The target is uracil phosphoribosyltransferase from Thermoprotei.

Target sequence: MPLFVLSKPITLHFLTQLRSKNTDQITFRKTLVRLGRIIGYEILNMLDYNIIEVETPLGVKAKGVYIYDLENIVIISILRAATPLVEGLLKALPTARLGVIAASRKETQVNLGYPKEMEVEIFYNKIPEINIKDNVIIADPMIATASTMLKALNIIKDKKPKRIFIVSIIISEYGLKRILESYPDVNIITVSIDPELDNRGYILPGLGDAGDRAFG

Starting nanobody, numbered sequentially along the chain: EVQLVESGGGVVQPGGSLRLSCAASGFTFPPNYMYWYRQAAGIERELIASIHVLGVADYVDSVKGRFTISRDNSENTMYLQMNSLRAEDTGLYYCTAFSYYRVGGEVQLFHYWGQGTLVTVSS

Predicted complex (target, then binder):
């Protein structure tokens, strides 16, 4: 199933910290790092592996597992809010290669209540080479209208990776529908699916602006 | 077939209390999230409270401290205890839930709505 909602006490505990307006900037960043590590371990359980044998110091063999896909991971950070989330992912996936994408809202956009299709422009794109062996993780802690994510997916899909994972903390119902309608084969991992967007495109109840909360 | 049926609405004086109930049926598993929305005349629906299947609740500021959402997963029922009611709380109150399934390799997403129960706060 390509949709994974991590609704466990530990992930909800950290989500609660992120949602609270009283959580300071340092705790906010550190909490994103902790969630990133948890999500990274969940992704490891989804990767391809071999059964292997190892010899113990006692000279006897034991059957085990080697997750060979962990050698072929690329993490794409959607700047700027994904930075601490990606730090956490790298703790779980330390050999992953890293790329970054940054986007901004186009100046001609009209805000008409619930923003359905926000136009964005990618103004910075530095990603490593991606091939058919690679598992690509695109990380953005907040996926509201999904406009940025859809542009990132268009870039990444053309490189024909083995699998695409989308990592968020909160995704809106609207953004989730948009992604799955266009890219039904991507794997989406999130902690919460929130029901609403406001007229500015913020997720409700959400947590505010994750970039501002983490960095000012 | 998924059904959400609200009850418990009525007329109450300012400062009074009401308890709304929502009976949910037709879900294979309890929804991860259930919500109360309300709609005053001439205004868009607004989310007022949410509750996770583990019991974690959240509220908009206008009802925080006055309303309490709860759920009983074994009975597939959600509740809204409304205390210290004000005239601006008047409206149609909807029980909702968000669910997803996989059909033929595609994820299908649904936000289900009940019919609503009317709450009138007037002196």
């Amino acid at each position: 199933m390509p949709l994974f909602v991590l609704s466990k006490p530990i992930t909800l505990h950290f989500l609660t910290q992120l949602r609270s307006k009283n959580t300071d900037q340092i705790t906010f960043r550190k909490t994103l790092v902790r969630l990133g590590r948890i999500i990274g371990y969940e992704i490891l359980n989804m990767l391809d592996y071999n059964i292997i044998e190892v010899e113990t110091p006692l000279g006897v063999k034991a059957k085990g597992v080697y997750i060979y896909d962990l050698e072929n991971i690329v993490i794409i950070s959607i700047l700027r809010a994904a930075t601490p989330l990606v730090e956490g992912l790298l703790k779980a996936l330390p050999t992953a290669r890293l790329g970054v994408i940054a986007a901004s809202r186009k100046e001609t956009q009209v805000n008409l209540g619930y923003p359905k299709e926000m136009e964005v422009e990618i103004f910075y794109n530095k990603i490593p080479e991606i091939n058919i062996k690679d598992n690509v993780i695109i990380a953005d802690p907040m996926i509201a209208t999904a406009s940025t994510m859809l542009k990132a997916l268009n870039i990444i899909k053309d490189k024909k990776p083995k699998r695409i994972f989308i990592v968020s903390i909160i995704i809106s119902e609207y953004g989730l529908k948009r992604i799955l309608e266009s890219y039904p084969d991507v794997n989406i991992i999130t902690v919460s699916i929130d029901p609403e967007l406001d007229n500015r495109g913020y997720i409700l109840p959400g947590l505010g602006d994750a970039g501002d909360r983490a960095f000012g | 077939e998924v059904q959400l049926v609200e009850s418990g609405g009525g007329v109450v004086q300012p400062g009074g209390s009401l308890r709304l109930s929502c009976a949910a049926s037709g879900f294979t598993f309890p929804p991860n999230y259930m919500y109360w929305y309300r709609q005053a005349a001439g205004i868009e629906r607004e989310l007022i409270a949410s509750i996770h299947v583990l019991g974690v609740a959240d509220y908009v500021d206008s009802v925080k401290g006055r309303f309490t959402i709860s759920r009983d997963n074994s009975e597939n029922t959600m509740y809204l205890q409304m205390n210290s009611l004000r005239a601006e709380d008047t409206g149609l109150y909807y029980c909702t839930a968000f669910s997803y399934y996989r059909v033929g390799g595609e994820v299908q997403l649904f936000h289900y709505w009940g019919q609503g129960t009317l709450v009138t706060v007037s002196s």

All structures and binding outcomes here are computed predictions, with no laboratory measurements behind them.

## Variant 1: L54W and Y100I

Problem: The binder's L54, in CDR2, rests against target P9 and L12, and its Y100, in CDR3, against target L3 and V5. What do L54W and Y100I do together?

Solution: The calculation strongly disfavors them and finds no reliable binding arrangement. Tryptophan may be too bulky, or isoleucine may cover less surface than tyrosine. The starting design remains the running best.

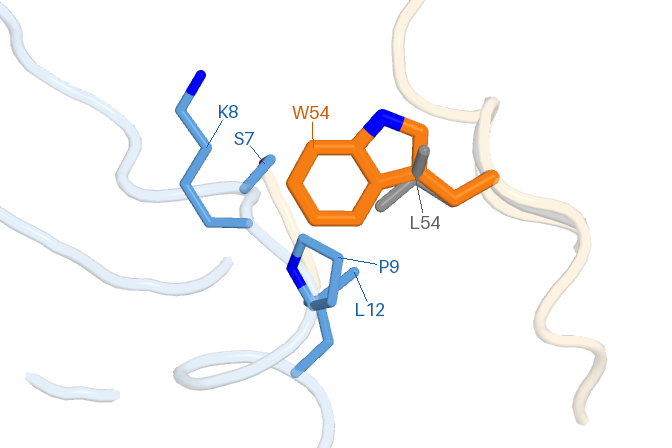
L54W overlaid on the earlier pose, with the old side chain gray, the new one orange and target S7, K8, P9 and L12 blue. Each close-up shows one of several predicted models, with close polar atoms joined by dashes; the discussion ignores those that don't recur across predictions.

## Variant 2: F98H and Y100E

Problem: In CDR3, F98 touches target E173 and I193, while Y100 covers target L3 and V5. How does F98H with Y100E fare?

Solution: The predicted effect is strongly negative, and the binder's placement becomes uncertain. Both mutations put more polar groups beside nonpolar target side chains, a plausible cost.

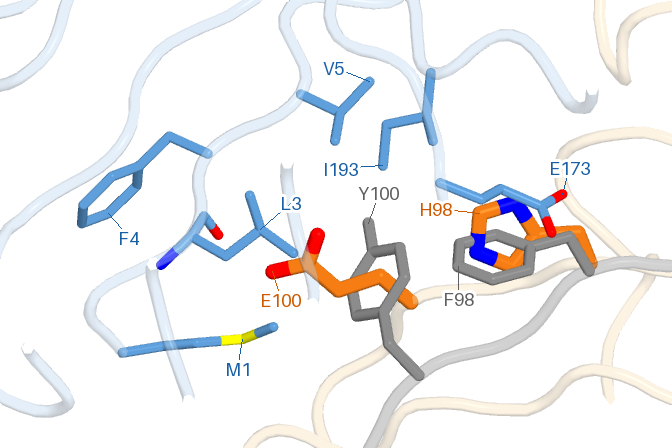
F98H and Y100E overlaid on the earlier pose, with target L3, V5, E173 and I193.

## Variant 3: V107Y

Problem: V107 in CDR3 sits against target P2 and L180. What follows from V107Y alone?

Solution: It is predicted to impair binding severely, with no dependable complex emerging. The space by P2 and L180 probably suits a compact side chain better than an aromatic ring.

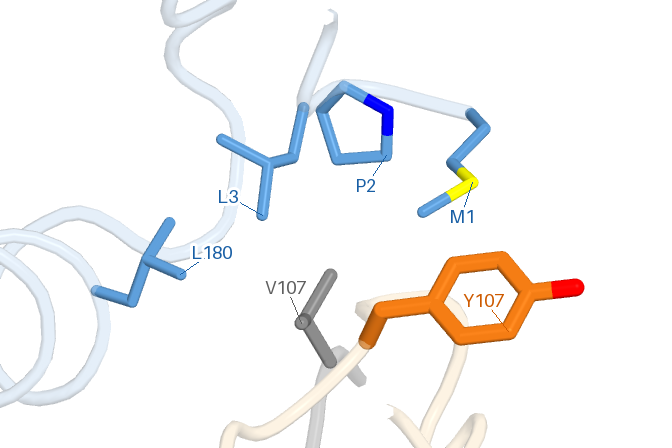
V107Y overlaid on the earlier pose, with target M1, P2, L3 and L180.

## Variant 4: Y33L and Y35W

Problem: In CDR1, Y33 hydrogen-bonds to target S192, and Y35 lies against target P195. What happens with Y33L and Y35W?

Solution: The pair is predicted to be very damaging, leaving no trustworthy contacts to inspect. Leucine lacks the hydrogen-bonding hydroxyl and tryptophan may crowd P195, so either could be responsible.

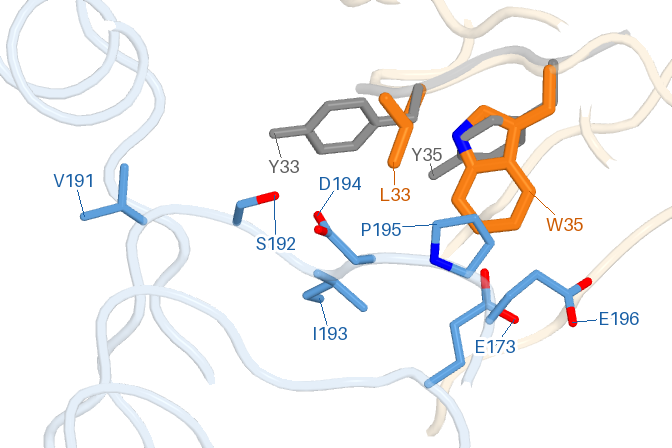
Y33L and Y35W overlaid on the earlier pose, with target S192, I193 and P195.

## Variant 5: Y33D and R102G

Problem: Binder Y33 bonds to target S192, and R102 in CDR3 touches target M1 and P2. What is the effect of Y33D with R102G?

Solution: This variant is heavily disfavored by the calculation and has no settled pose. Aspartate may be too short to replace tyrosine, while glycine gives up side-chain contact and may loosen the loop.

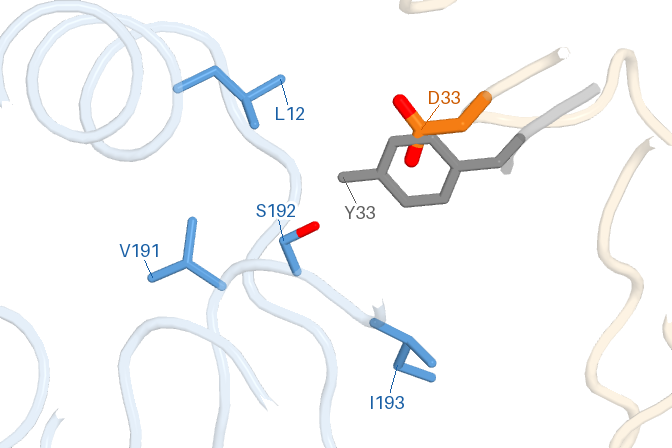
Y33D with target L12, V191, S192 and I193.

## Variant 6: E106R

Problem: E106 in CDR3 has no consistent contact with the target. What does reversing its charge through E106R do?

Solution: The mutation is predicted to improve binding and enters the running best. R106 now reaches target P184. Its long side chain probably adds useful contact, and its positive charge may suit the neighboring target D185.

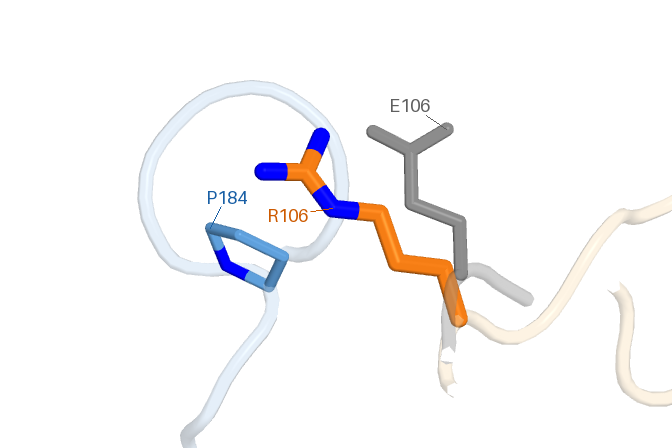
E106R with target P184.

## Variant 7: V56M and Y100N

Problem: V56 in CDR2 only grazes target L12 and T16, while binder Y100 lies on target L3 and V5. How do V56M and Y100N compare with the running best?

Solution: Their predicted effect is sharply negative, with no convincing placement. Small, polar asparagine may leave the nonpolar patch uncovered, although methionine could also contribute to the loss.

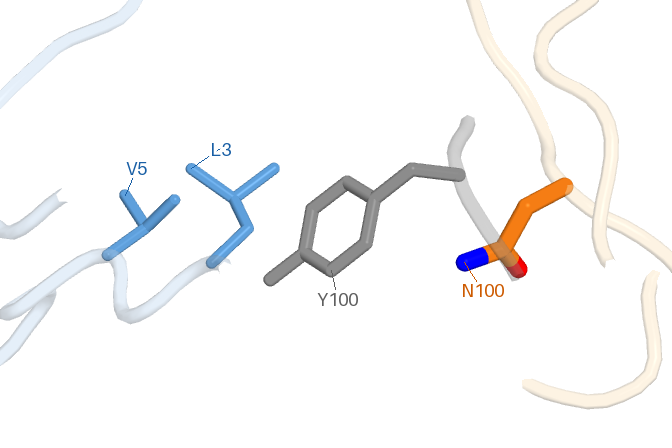
Y100N overlaid on the earlier pose, with target L3 and V5.

## Variant 8: V53E and D58V

Problem: In CDR2, V53 makes no lasting target contact, and D58 just brushes target R19 and P205. What comes of V53E with D58V?

Solution: The calculation favors the pair, and both join E106R in the running best. V58 settles against R19 and P205, while E53 still lacks a steady partner. Elsewhere, binder Y33 and Y100 gain contact with target I193, while binder H52 and L54 lose target L12 and P9, respectively. Valine's nonpolar packing may explain the gain, but its effect is not isolated.

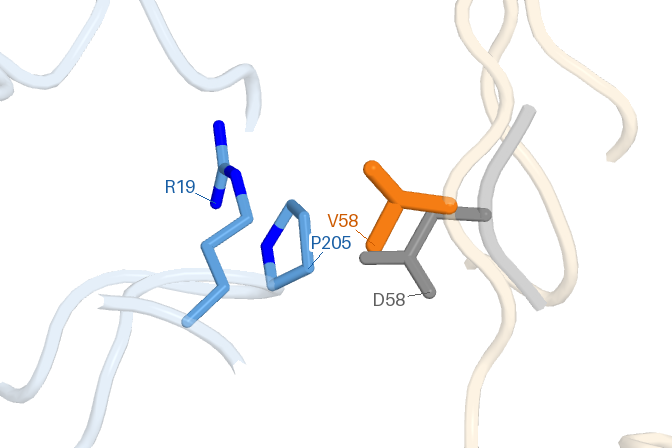
D58V with target R19 and P205.

## Variant 9: Y35S

Problem: Binder Y35 leans on target P195. What does Y35S do by itself?

Solution: It is predicted to be highly damaging. S35 makes no stable target contact. Binder V107 and H111 also lose packing against target L180 and E173, respectively, though framework L47 gains target P205. Aromatic rings fit well against proline, and serine is probably too small to provide that support.

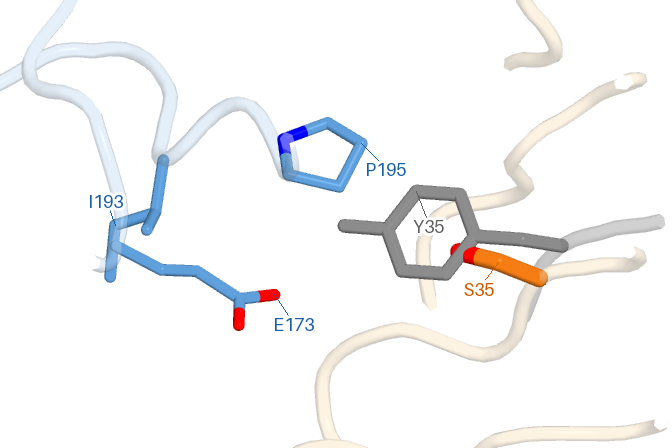
Y35S with target E173, I193 and P195.

## Variant 10: Y100V and H111N

Problem: Binder Y100 now touches target L3, V5 and I193, and H111 in CDR3 hydrogen-bonds to target E173. How do Y100V and H111N fare?

Solution: They are predicted to impair binding greatly, and the modelled complex is unreliable. Valine may not span the patch that tyrosine covers, and asparagine may engage E173 less well.

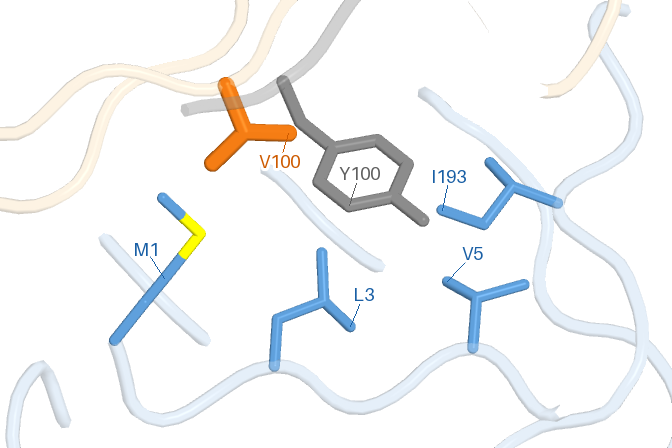
Y100V with target M1, L3, V5 and I193.

## Variant 11: Y100S and L109H

Problem: L109 in CDR3 lies along a target helix at L176, K177 and L180, while binder Y100 covers target L3, V5 and I193. What results from Y100S with L109H?

Solution: The calculation strongly disfavors this variant and cannot place it with confidence. Both mutations bring polar groups to largely hydrophobic surfaces, which probably weakens packing.

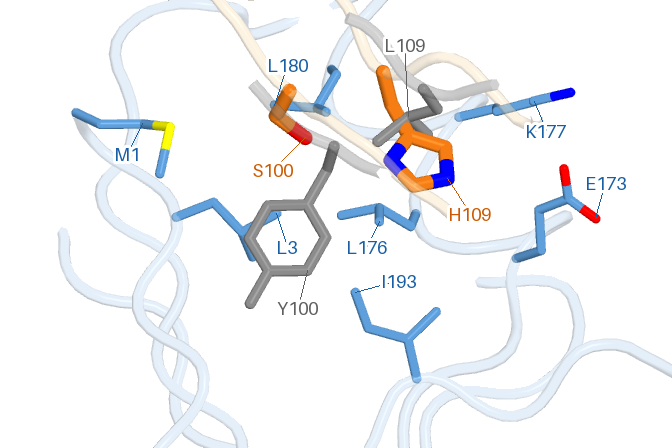
Y100S and L109H with target L3, L176, K177, L180 and I193.

## Variant 12: Y33V and L109P

Problem: In the running best, Y33 touches target I193 and hydrogen-bonds to its backbone, and binder L109 meets target L176, K177 and L180. What do Y33V and L109P change?

Solution: A large negative effect is predicted. V33 has no steady partner, and P109 keeps K177 and L180 but loses L176. Among other shifts, binder Y100 leaves target V5 and I193, while binder F98 picks up L176. The lost hydrogen bond, or proline reshaping CDR3, could account for the decline.

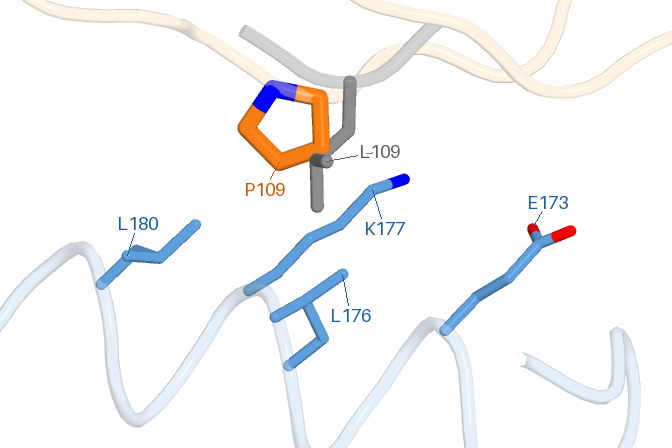
L109P with target E173, L176, K177 and L180.

## Variant 13: R102I and H111K

Problem: Binder R102 touches target M1, and binder H111 hydrogen-bonds to target E173. What is the effect of R102I with H111K?

Solution: The pair is predicted to be tolerated, with little net change, and is not carried forward. I102 contacts target M1 and P2, K111 forms a salt bridge with E173, and binder Y35 gains a hydrogen bond to that glutamate. The new interactions seem roughly to replace the old.

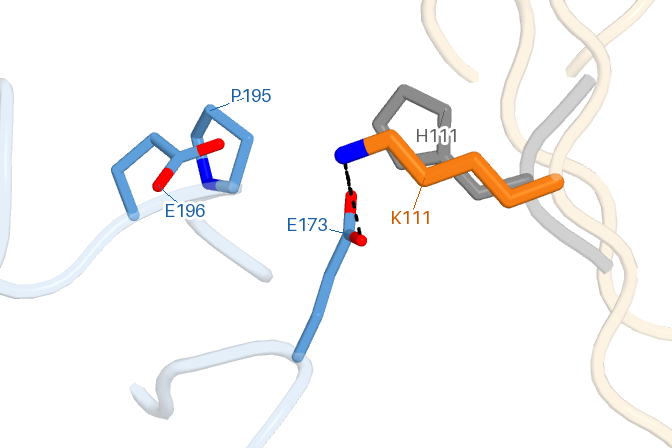
H111K with target E173, P195 and E196.

## Variant 14: F98Y and V107F

Problem: Binder F98 meets target E173 and I193, and binder V107 nestles against target P2, L3 and L180. What happens with F98Y and V107F?

Solution: Binding is predicted to be badly impaired, with no credible pose. Given V107Y, crowding by a ring at position 107 is a likely cause, though the added hydroxyl at 98 may also matter.

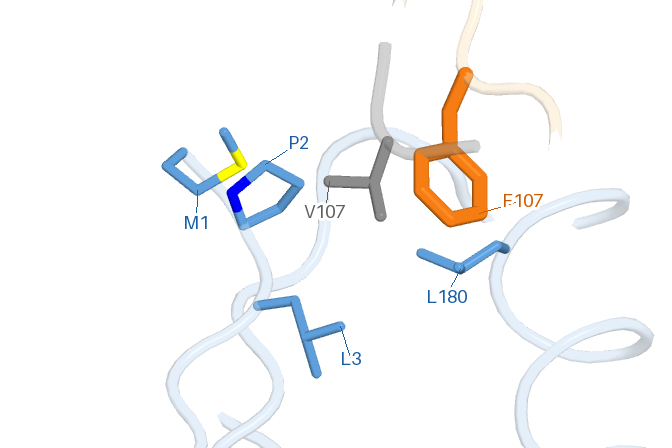
V107F overlaid on the earlier pose, with target M1, P2, L3 and L180.

## Variant 15: H52R and R102N

Problem: H52 in CDR2 touches and hydrogen-bonds to target S7, while binder R102 rests on target M1. How does H52R with R102N fare?

Solution: The pair is predicted to be advantageous, and both enter the running best. R52 exchanges S7 for contact with target L12 and a hydrogen bond to the backbone of target V191. N102 touches target M1 and P2 and bonds to the backbone of target L3. Binder E53 now meets S7, binder L54 regains target P9, and binder R106 forms a salt bridge with target D185. The new polar interactions may underlie the gain, but neither mutation can be credited alone.

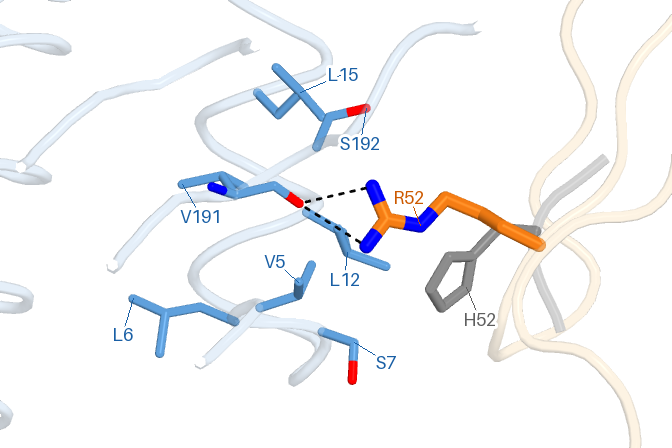
H52R with target S7, L12, L15, V191 and S192.

## The resulting design

Variant 15 is the overall best. It carries H52R, V53E, D58V, R102N and E106R, and the calculation favors it over the start by a wide margin, with a confidently modelled interface.

Final sequence: EVQLVESGGGVVQPGGSLRLSCAASGFTFPPNYMYWYRQAAGIERELIASIRELGVAVYVDSVKGRFTISRDNSENTMYLQMNSLRAEDTGLYYCTAFSYYNVGGRVQLFHYWGQGTLVTVSS

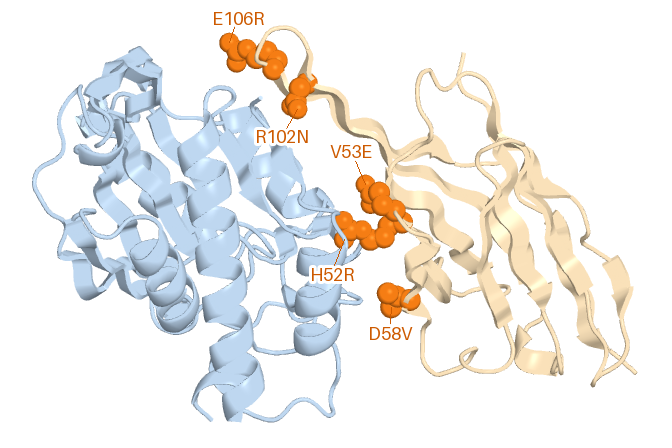
The whole final complex, with the target pale blue, the binder pale orange and side chains that differ from the start as orange spheres.

## What this target wants

The predictions favor a CDR3 that fits hydrophobic side chains to the target's N-terminal stretch, I193 and the helix around L176. Binder F98 and Y100 supply rings, L109 follows the helix, and compact V107 sits by target P2 and L180. Every variant replacing Y100 or Y33 is strongly disfavored, although each includes a second mutation. In CDR1, the favored design keeps Y33 bonded to the backbone of target I193 and Y35 against target P195. Framework L47 and Y37, never varied, add contacts with target P195 and E196, respectively.

Around these positions, the predictions favor arginine at binder 106, near target P184 and D185. They also favor R52 with N102, both bonding to target backbone, and E53 with V58, beside target S7 and P205. Binder 111 appears to suit a partner for target E173, either histidine or, alongside R102I, lysine.

The clearest changes to avoid are an aromatic ring at binder 107 and shrinking Y35 to serine. The paired mutations also suggest avoiding smaller or more polar replacements at binder 33, 98, 100 and 109.